Client: The target is a DUF6471 domain-containing protein from Alphaproteobacteria: MIVFIMVNIIYIVPLSHRRCKMPNQSDWEAKAANILKSQLKLKGVSYAKLAELIGDKEPNVRNKLSRGKFSAAYLFQCLNSLGVSDLRLG

The starting antibody Fv is: VH: EVKLEESGGGLVQPGGSMKLSCAASGFTFSKFRMNWVRQSPEKGLEWVAEIDSKSYKYAIYYAESVKERFTILRDDSKSSVYLQMNSLRAEDTGIYYCSRDKGDIDDEDDDDTAVWGAGTTVTVSS VL: DIQMTQSPTSLSASVGETVTITCRTSENTDGDLTWYQQKQGKSPQVLVYNADELADGVPSRFSGSGSGTQYSLKINSLQPEDFGTYYCQHDYSLSKTFGGGTKLEIK

Here is the predicted structure of the unmutated complex.
Amino acid sequence: MIVFIMVNIIYIVPLSHRRCKMPNQSDWEAKAANILKSQLKLKGVSYAKLAELIGDKEPNVRNKLSRGKFSAAYLFQCLNSLGVSDLRLG
Amino acid sequence: EVKLEESGGGLVQPGGSMKLSCAASGFTFSKFRMNWVRQSPEKGLEWVAEIDSKSYKYAIYYAESVKERFTILRDDSKSSVYLQMNSLRAEDTGIYYCSRDKGDIDDEDDDDTAVWGAGTTVTVSS
Amino acid sequence: DIQMTQSPTSLSASVGETVTITCRTSENTDGDLTWYQQKQGKSPQVLVYNADELADGVPSRFSGSGSGTQYSLKINSLQPEDFGTYYCQHDYSLSKTFGGGTKLEIK
Repeated sequence: MIVFIMVNIIYIVPLSHRRCKMPNQSDWEAKAANILKSQLKLKGVSYAKLAELIGDKEPNVRNKLSRGKFSAAYLFQCLNSLGVSDLRLG
Repeated sequence: EVKLEESGGGLVQPGGSMKLSCAASGFTFSKFRMNWVRQSPEKGLEWVAEIDSKSYKYAIYYAESVKERFTILRDDSKSSVYLQMNSLRAEDTGIYYCSRDKGDIDDEDDDDTAVWGAGTTVTVSS
Repeated sequence: DIQMTQSPTSLSASVGETVTITCRTSENTDGDLTWYQQKQGKSPQVLVYNADELADGVPSRFSGSGSGTQYSLKINSLQPEDFGTYYCQHDYSLSKTFGGGTKLEIK
């Protein structure tokens, strides 16, 4: 059972015997990475192409998306380069 | 043990050429990004060139100060990286280090520890 | 290229003191910053990756912090073996720039 807290909607996704808990910092980092990965998938953009668009190297982009430890500014830069003007978080 | 061993340095006149070599052992060389970094009393540590692994199509990057004069090369079959230096200038004088940094990123336990060689000295002097 | 301003250029401190070395970048490097230690006559050795992740085998008295354009390396309870020169390096964008170095002398 995986417990998620979405920005606009709170719901519980049971995954086993876990007690309901608020996501910790690493859970939010994973969500941030997954949101960006989902936008890449939706736009059909590879990590290599994203790196080109933001002026970085593909291994560096992969490292950031793997760690999820990037700033909101980095996220906005990436979303802007993908042409994403709005984002549904729930 | 991860080991990098540079060679090929020496004395060269301005305008000359020189090729440095770096032999690697103790790791899967083809999975790692490789760099040349130089050091001088005037500039301290200065990144020179980078060549990515096969997974990143051997992408190459240069510092502006060496662009169009230096060429980085790698040969995965020999676990080696090279630096061809042309049109050498006095400011190219220094100790040249070979280093590895990022390995190919996946969810497996890759050792991303940076490792540097002992360096080889290049002296550009008339 | 992203400019790296490292301070202080040199410092002298006693065993047991705590020191902080800073690295300021001209543009956001978003935590893609590595700290190195170089001892006399040796090549650099990594201390901290990704601004705040301690490399294997490095004593816990070392710590890194910072984000954006401001980064710090803190050394608690200085030991005699900590003398040497410390460098920061970013790996954000298409180049990798080193700071000018900080020479740490232990009394």

Where do they meet?

Consultant: Along the target's helices and loops from Gly55 to Gln77, where Lys57, Lys64 and Arg67 face acidic antibody residues. All structures and binding effects here are computed, not measured. Numbering is sequential along each chain, and residues not marked VH or VL are the target's.

Client: The starting design is our incumbent. Is VL p.Asp32Asn with VL p.Leu94Ile stronger or weaker?

Consultant: Weaker, by prediction. VL Asp32 forms a salt bridge with Lys64, though near the like-charged Asp56, and VL Leu94 rests against Gly55 and Asp56. The variant cannot be placed reliably, and neither mutation can be blamed alone.

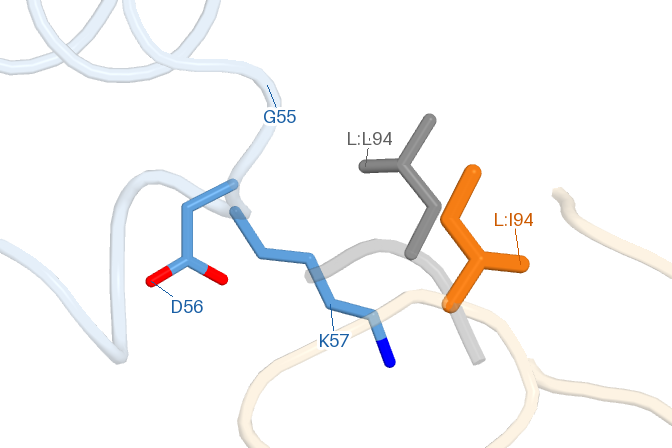
VL p.Leu94Ile overlaid on the earlier pose, old side chain gray and new orange, with target Gly55, Asp56 and Lys57 blue. The close-ups each come from a single predicted structure, whose polar contacts are dashed; the text counts only contacts that most of the models share.

Client: Label VH p.Lys102Glu as gain, loss or neutral.

Consultant: A predicted loss. The CDR-H3 lysine lies against Asn60, and glutamate yields no dependable pose. This already acidic loop may tolerate further negative charge poorly.

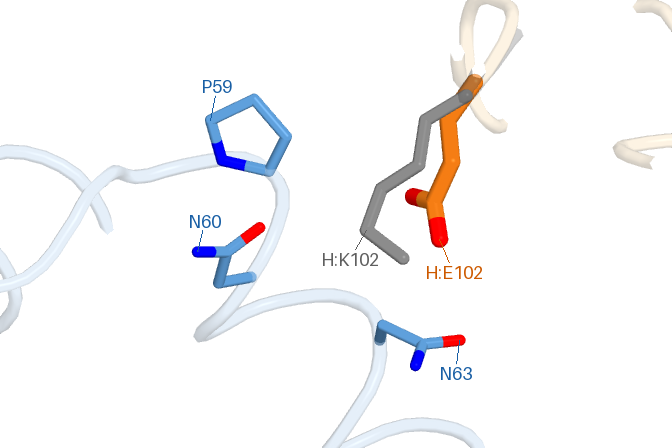
VH p.Lys102Glu overlaid near target Pro59, Asn60 and Asn63.

Client: Does VL p.Tyr92Arg with VL p.Leu94Tyr improve on the incumbent?

Consultant: Yes, a predicted improvement, and both carry forward. In CDR-L3, VL Arg92 retains the Tyr74 packing and Gln77 hydrogen bond, trading Lys64 contact for a salt bridge with Asp56. VL Tyr94 extends its position's packing to Lys57, which VH Glu50 stops pressing against. Charge pairing and a broader ring may both help.

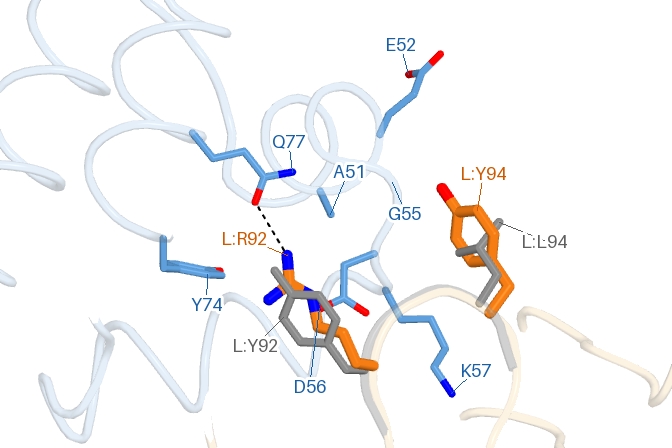
VL p.Tyr92Arg and VL p.Leu94Tyr with target Gly55, Asp56, Lys57, Tyr74 and Gln77.

Client: Is VH p.Tyr56Phe with VL p.Asp30Ile stronger or weaker?

Consultant: Far weaker in the model, with no trustworthy placement. VH Tyr56 lies against Glu58, Pro59 and Arg62, while VL Asp30 pairs with Lys64 and hydrogen-bonds to Ser71. Both mutations remove polar groups, and this step cannot separate their costs.

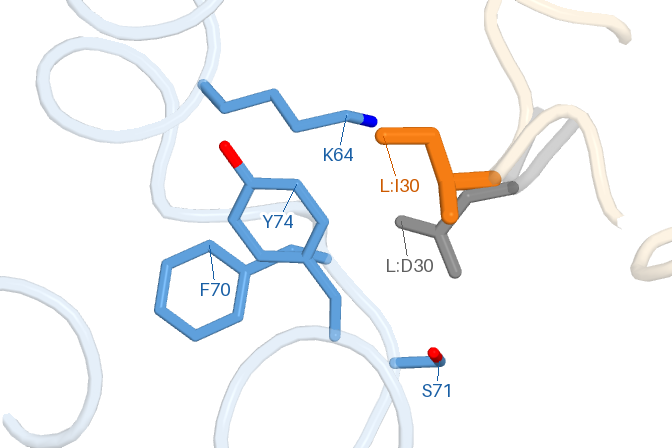
VL p.Asp30Ile overlaid near target Lys64, Ser71 and Tyr74.

Client: Gain, loss or neutral for VH p.Lys102Thr with VL p.Asp91Leu?

Consultant: A large predicted loss, leaving the pose uncertain. VH Lys102 only grazes Asn63 in the incumbent, whereas VL Asp91 pairs with Lys57 and hydrogen-bonds to Asn60. Leucine's side chain can do neither, making it the likelier cause.

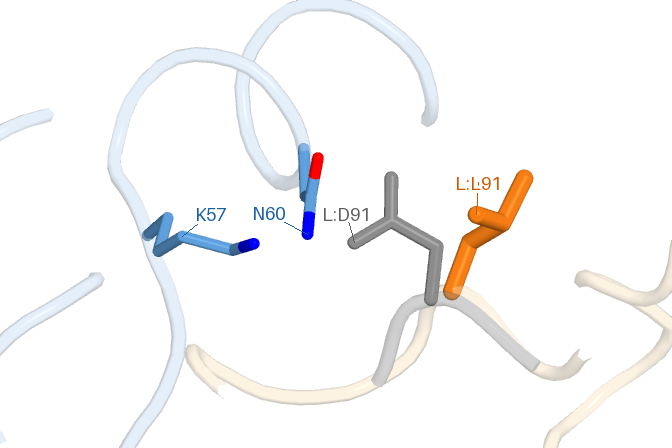
VL p.Asp91Leu overlaid near target Lys57 and Asn60.

Client: Is VH p.Arg33Gly with VL p.Arg92Glu an improvement?

Consultant: No, a large predicted setback, without a reliable pose. Glycine removes the CDR-H1 side chain that hydrogen-bonds to Asn60, and glutamate would confront Asp56 with a like charge. Either could hurt.

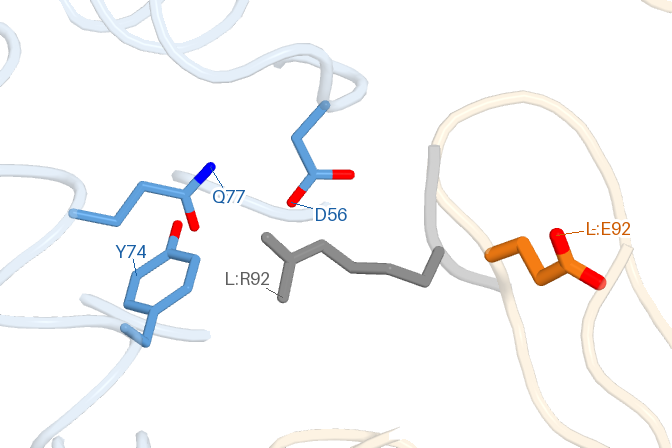
VL p.Arg92Glu with target Asp56, Tyr74 and Gln77.

Client: Stronger or weaker with VL p.Asn50Pro and VL p.Arg92Lys?

Consultant: Weaker, as modelled. VL Pro50 still touches Arg67. VL Lys92 keeps the Asp56 salt bridge but loses Tyr74 and Gln77, suggesting that charge alone cannot replace arginine's flat, hydrogen-bonding tip. Other contacts go too, including VH Arg33's bond to Asn60, and proline may share the blame.

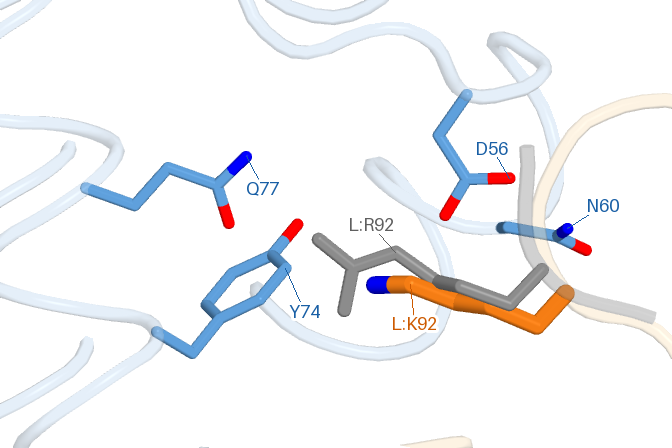
VL p.Arg92Lys with target Asp56, Tyr74 and Gln77.

Client: How would you label VH p.Asp52Leu?

Consultant: A predicted gain, giving a new incumbent. The CDR-H2 aspartate hardly reaches Pro59, while leucine settles against it. A hydrocarbon side chain probably suits that nonpolar ring better than a carboxylate does.

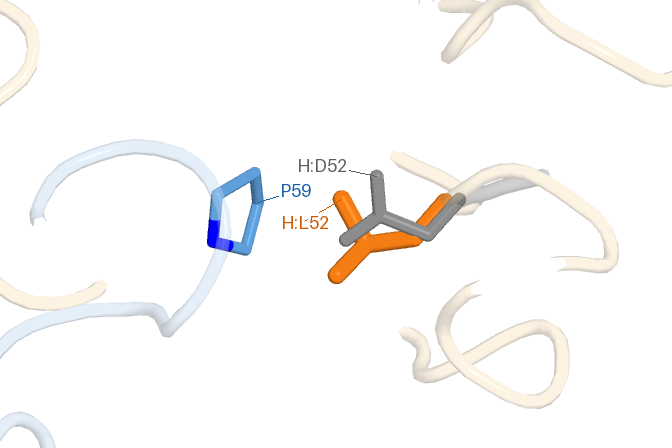
VH p.Asp52Leu with target Pro59, the old binder overlaid on the new pose.

Client: Does VH p.Glu108Asp with VH p.Asp110Ser improve matters?

Consultant: No, predicted binding is roughly equal, so the incumbent stays. Neither CDR-H3 position makes lasting contact with the target, before or after.

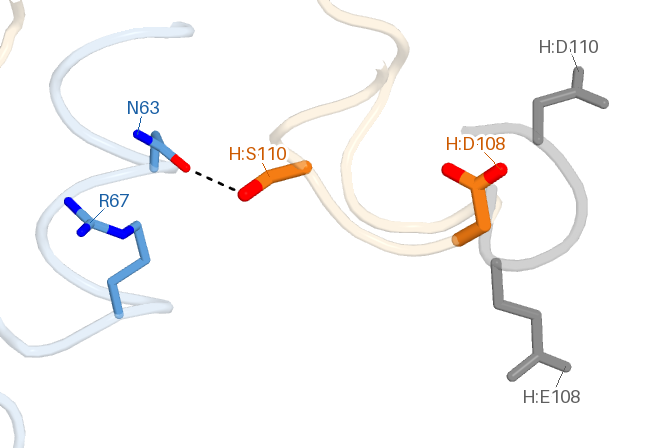
VH p.Glu108Asp and VH p.Asp110Ser in overlay, with target Asn63 and Arg67.

Client: Is VH p.Lys102Arg with VL p.Asn50Tyr stronger or weaker?

Consultant: Stronger, by prediction, and both are kept. In CDR-L2, VL Tyr50 meets Arg67 as asparagine does, perhaps offering a broader surface. VH Arg102 has no persistent target contact, but VH Asp104 gains a salt bridge with Arg62, and VH Ile105 a backbone hydrogen bond to Asn63. Arginine may help position the loop, though neither mutation is isolated.

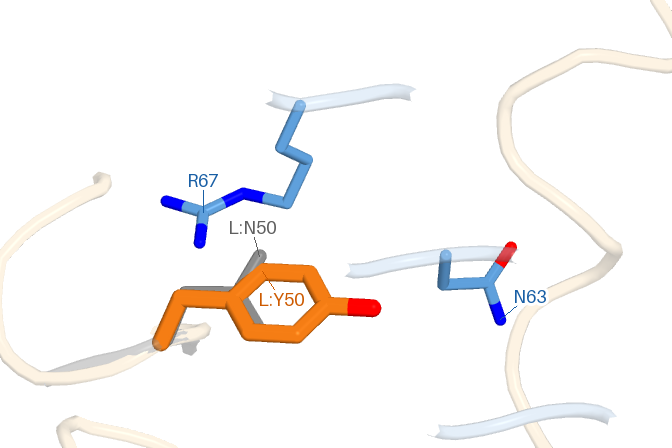
VL p.Asn50Tyr with target Asn63 and Arg67.

Client: Gain, loss or neutral for VL p.Asp30Ile alone?

Consultant: A large computed loss. Isoleucine still touches Lys64 and Tyr74, but this CDR-L1 position loses its salt bridge to Lys64 and hydrogen bonds to Lys64 and Ser71. VL Arg92 also lets go of Asp56 and Tyr74. Packing apparently cannot replace that polar network, even with new contacts elsewhere.

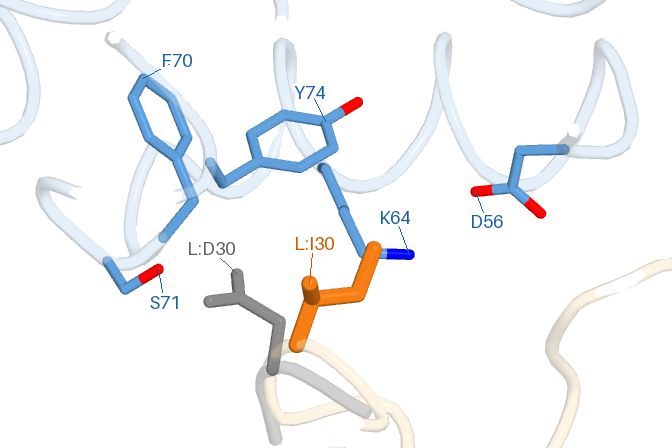
VL p.Asp30Ile with target Asp56, Lys64, Ser71 and Tyr74.

Client: Is VH p.Tyr56Leu with VL p.Asp30Glu an improvement?

Consultant: No, it is predicted to be far worse, and the pose shifts. VH Leu56 keeps the Glu58 and Pro59 packing but lacks tyrosine's hydrogen bond to Arg62. VL Glu30 holds Ser71 yet loses the Lys64 salt bridge, perhaps through its extra length. VH Asp104 also leaves Arg62. Either mutation could be responsible.

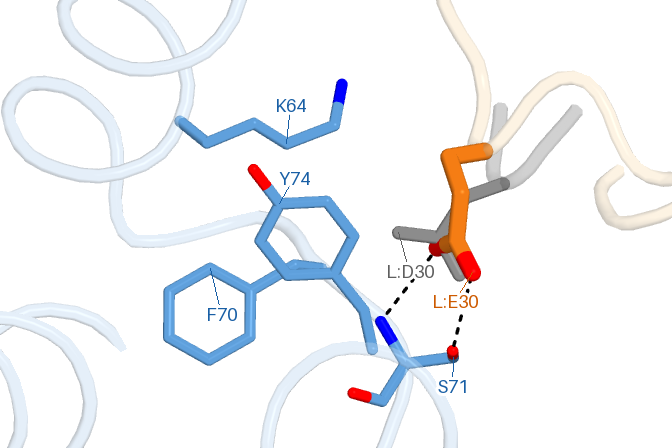
VL p.Asp30Glu with target Lys64, Ser71 and Tyr74.

Client: Stronger or weaker with VH p.Asp106Ser and VL p.Asp32Gln?

Consultant: Neither, about on par in the model, so they are not kept. VH Ser106 gives up an Arg62 salt bridge, as does VH Asp104. VL Gln32 replaces the Lys64 salt bridge with hydrogen bonds to Lys64 and Asp56, removing a like-charge encounter. Gains and losses may cancel.

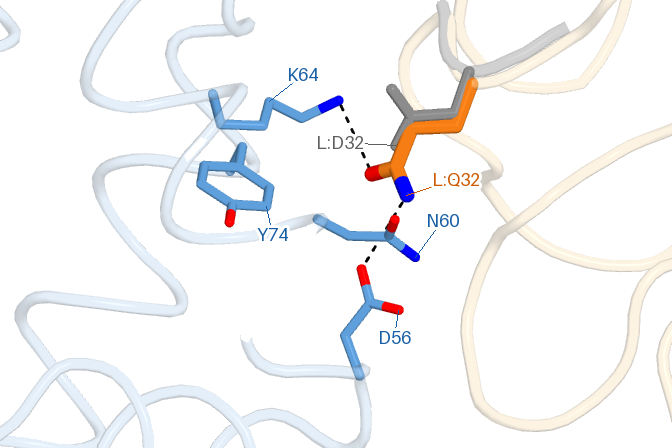
VL p.Asp32Gln with target Asp56 and Lys64.

Client: Label the step combining VL p.Tyr50Asn and VL p.Ser95Pro.

Consultant: A large predicted loss, with no convincing placement. The ring against Arg67 goes, while VL Ser95 only brushes Lys57 to begin with. Earlier incumbents accommodate VL Asn50, so proline may be distorting CDR-L3, but that is unproven.

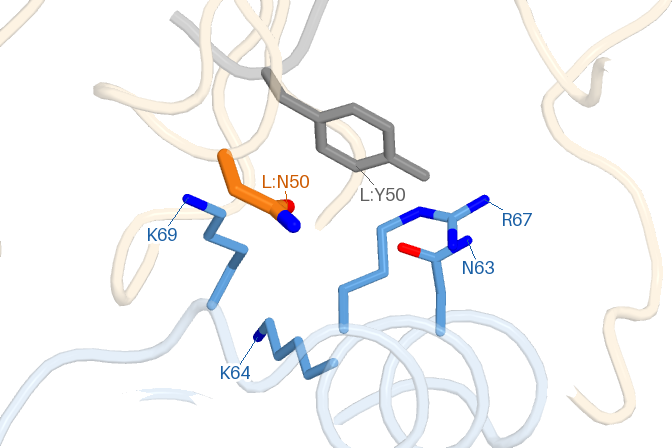
VL p.Tyr50Asn with target Asn63, Lys64 and Arg67.

Client: Does VL p.Ser93Lys improve on the incumbent?

Consultant: No, roughly equal by prediction, and it is dropped. Both residues hydrogen-bond to Asp56 through their backbone, which probably explains the tolerance.

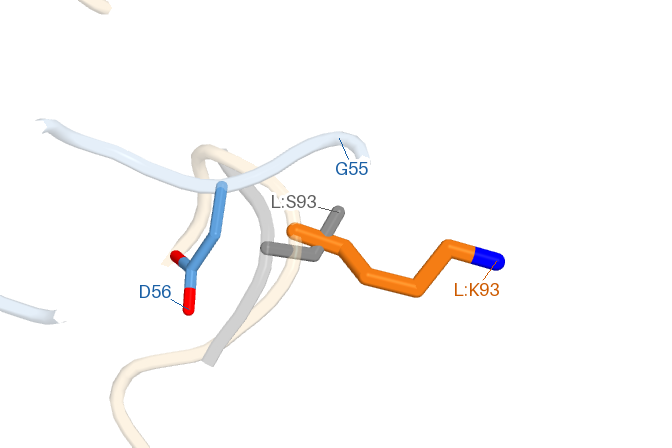
VL p.Ser93Lys in overlay, with target Gly55 and Asp56.

Client: Which design is best overall?

Consultant: The one carrying VH p.Asp52Leu, VH p.Lys102Arg, VL p.Asn50Tyr, VL p.Tyr92Arg and VL p.Leu94Tyr. It is predicted to be far better than the start, with a confidently modelled interface: VH: EVKLEESGGGLVQPGGSMKLSCAASGFTFSKFRMNWVRQSPEKGLEWVAEILSKSYKYAIYYAESVKERFTILRDDSKSSVYLQMNSLRAEDTGIYYCSRDRGDIDDEDDDDTAVWGAGTTVTVSS VL: DIQMTQSPTSLSASVGETVTITCRTSENTDGDLTWYQQKQGKSPQVLVYYADELADGVPSRFSGSGSGTQYSLKINSLQPEDFGTYYCQHDRSYSKTFGGGTKLEIK

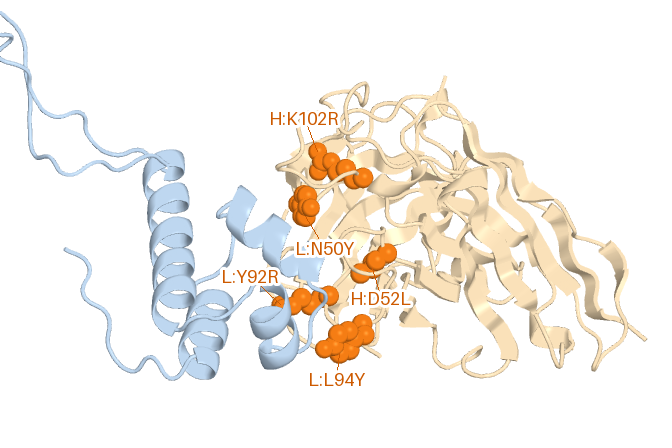
The final complex, target pale blue and binder pale orange, with mutated side chains as orange spheres.

Client: What does this target want from a binder?

Consultant: The predictions favor matched charges surrounded by close packing. The clearest cases are a short acid, VL Asp30, at Lys64 and Ser71, and a nonpolar VH Leu52 on Pro59. Paired mutations support VL Asp91 at Lys57 and Asn60, VL Arg92 spanning Asp56, Tyr74 and Gln77, and aromatic VL Tyr50 and VL Tyr94 against Arg67 and the Gly55 to Lys57 loop. They also favor a basic residue at VH 102 and keeping the hydrogen bonds from VH Arg33 to Asn60 and VH Tyr56 to Arg62.

The predictions argue against making VL Asp30 hydrophobic and, less certainly, against lengthening it, making VL Asp91 hydrophobic, replacing VL Arg92, or putting proline at VL 50 or VL 95. Little is expected from changing side chains that hardly engage the target, as at VL 93, VH 108 and VH 110.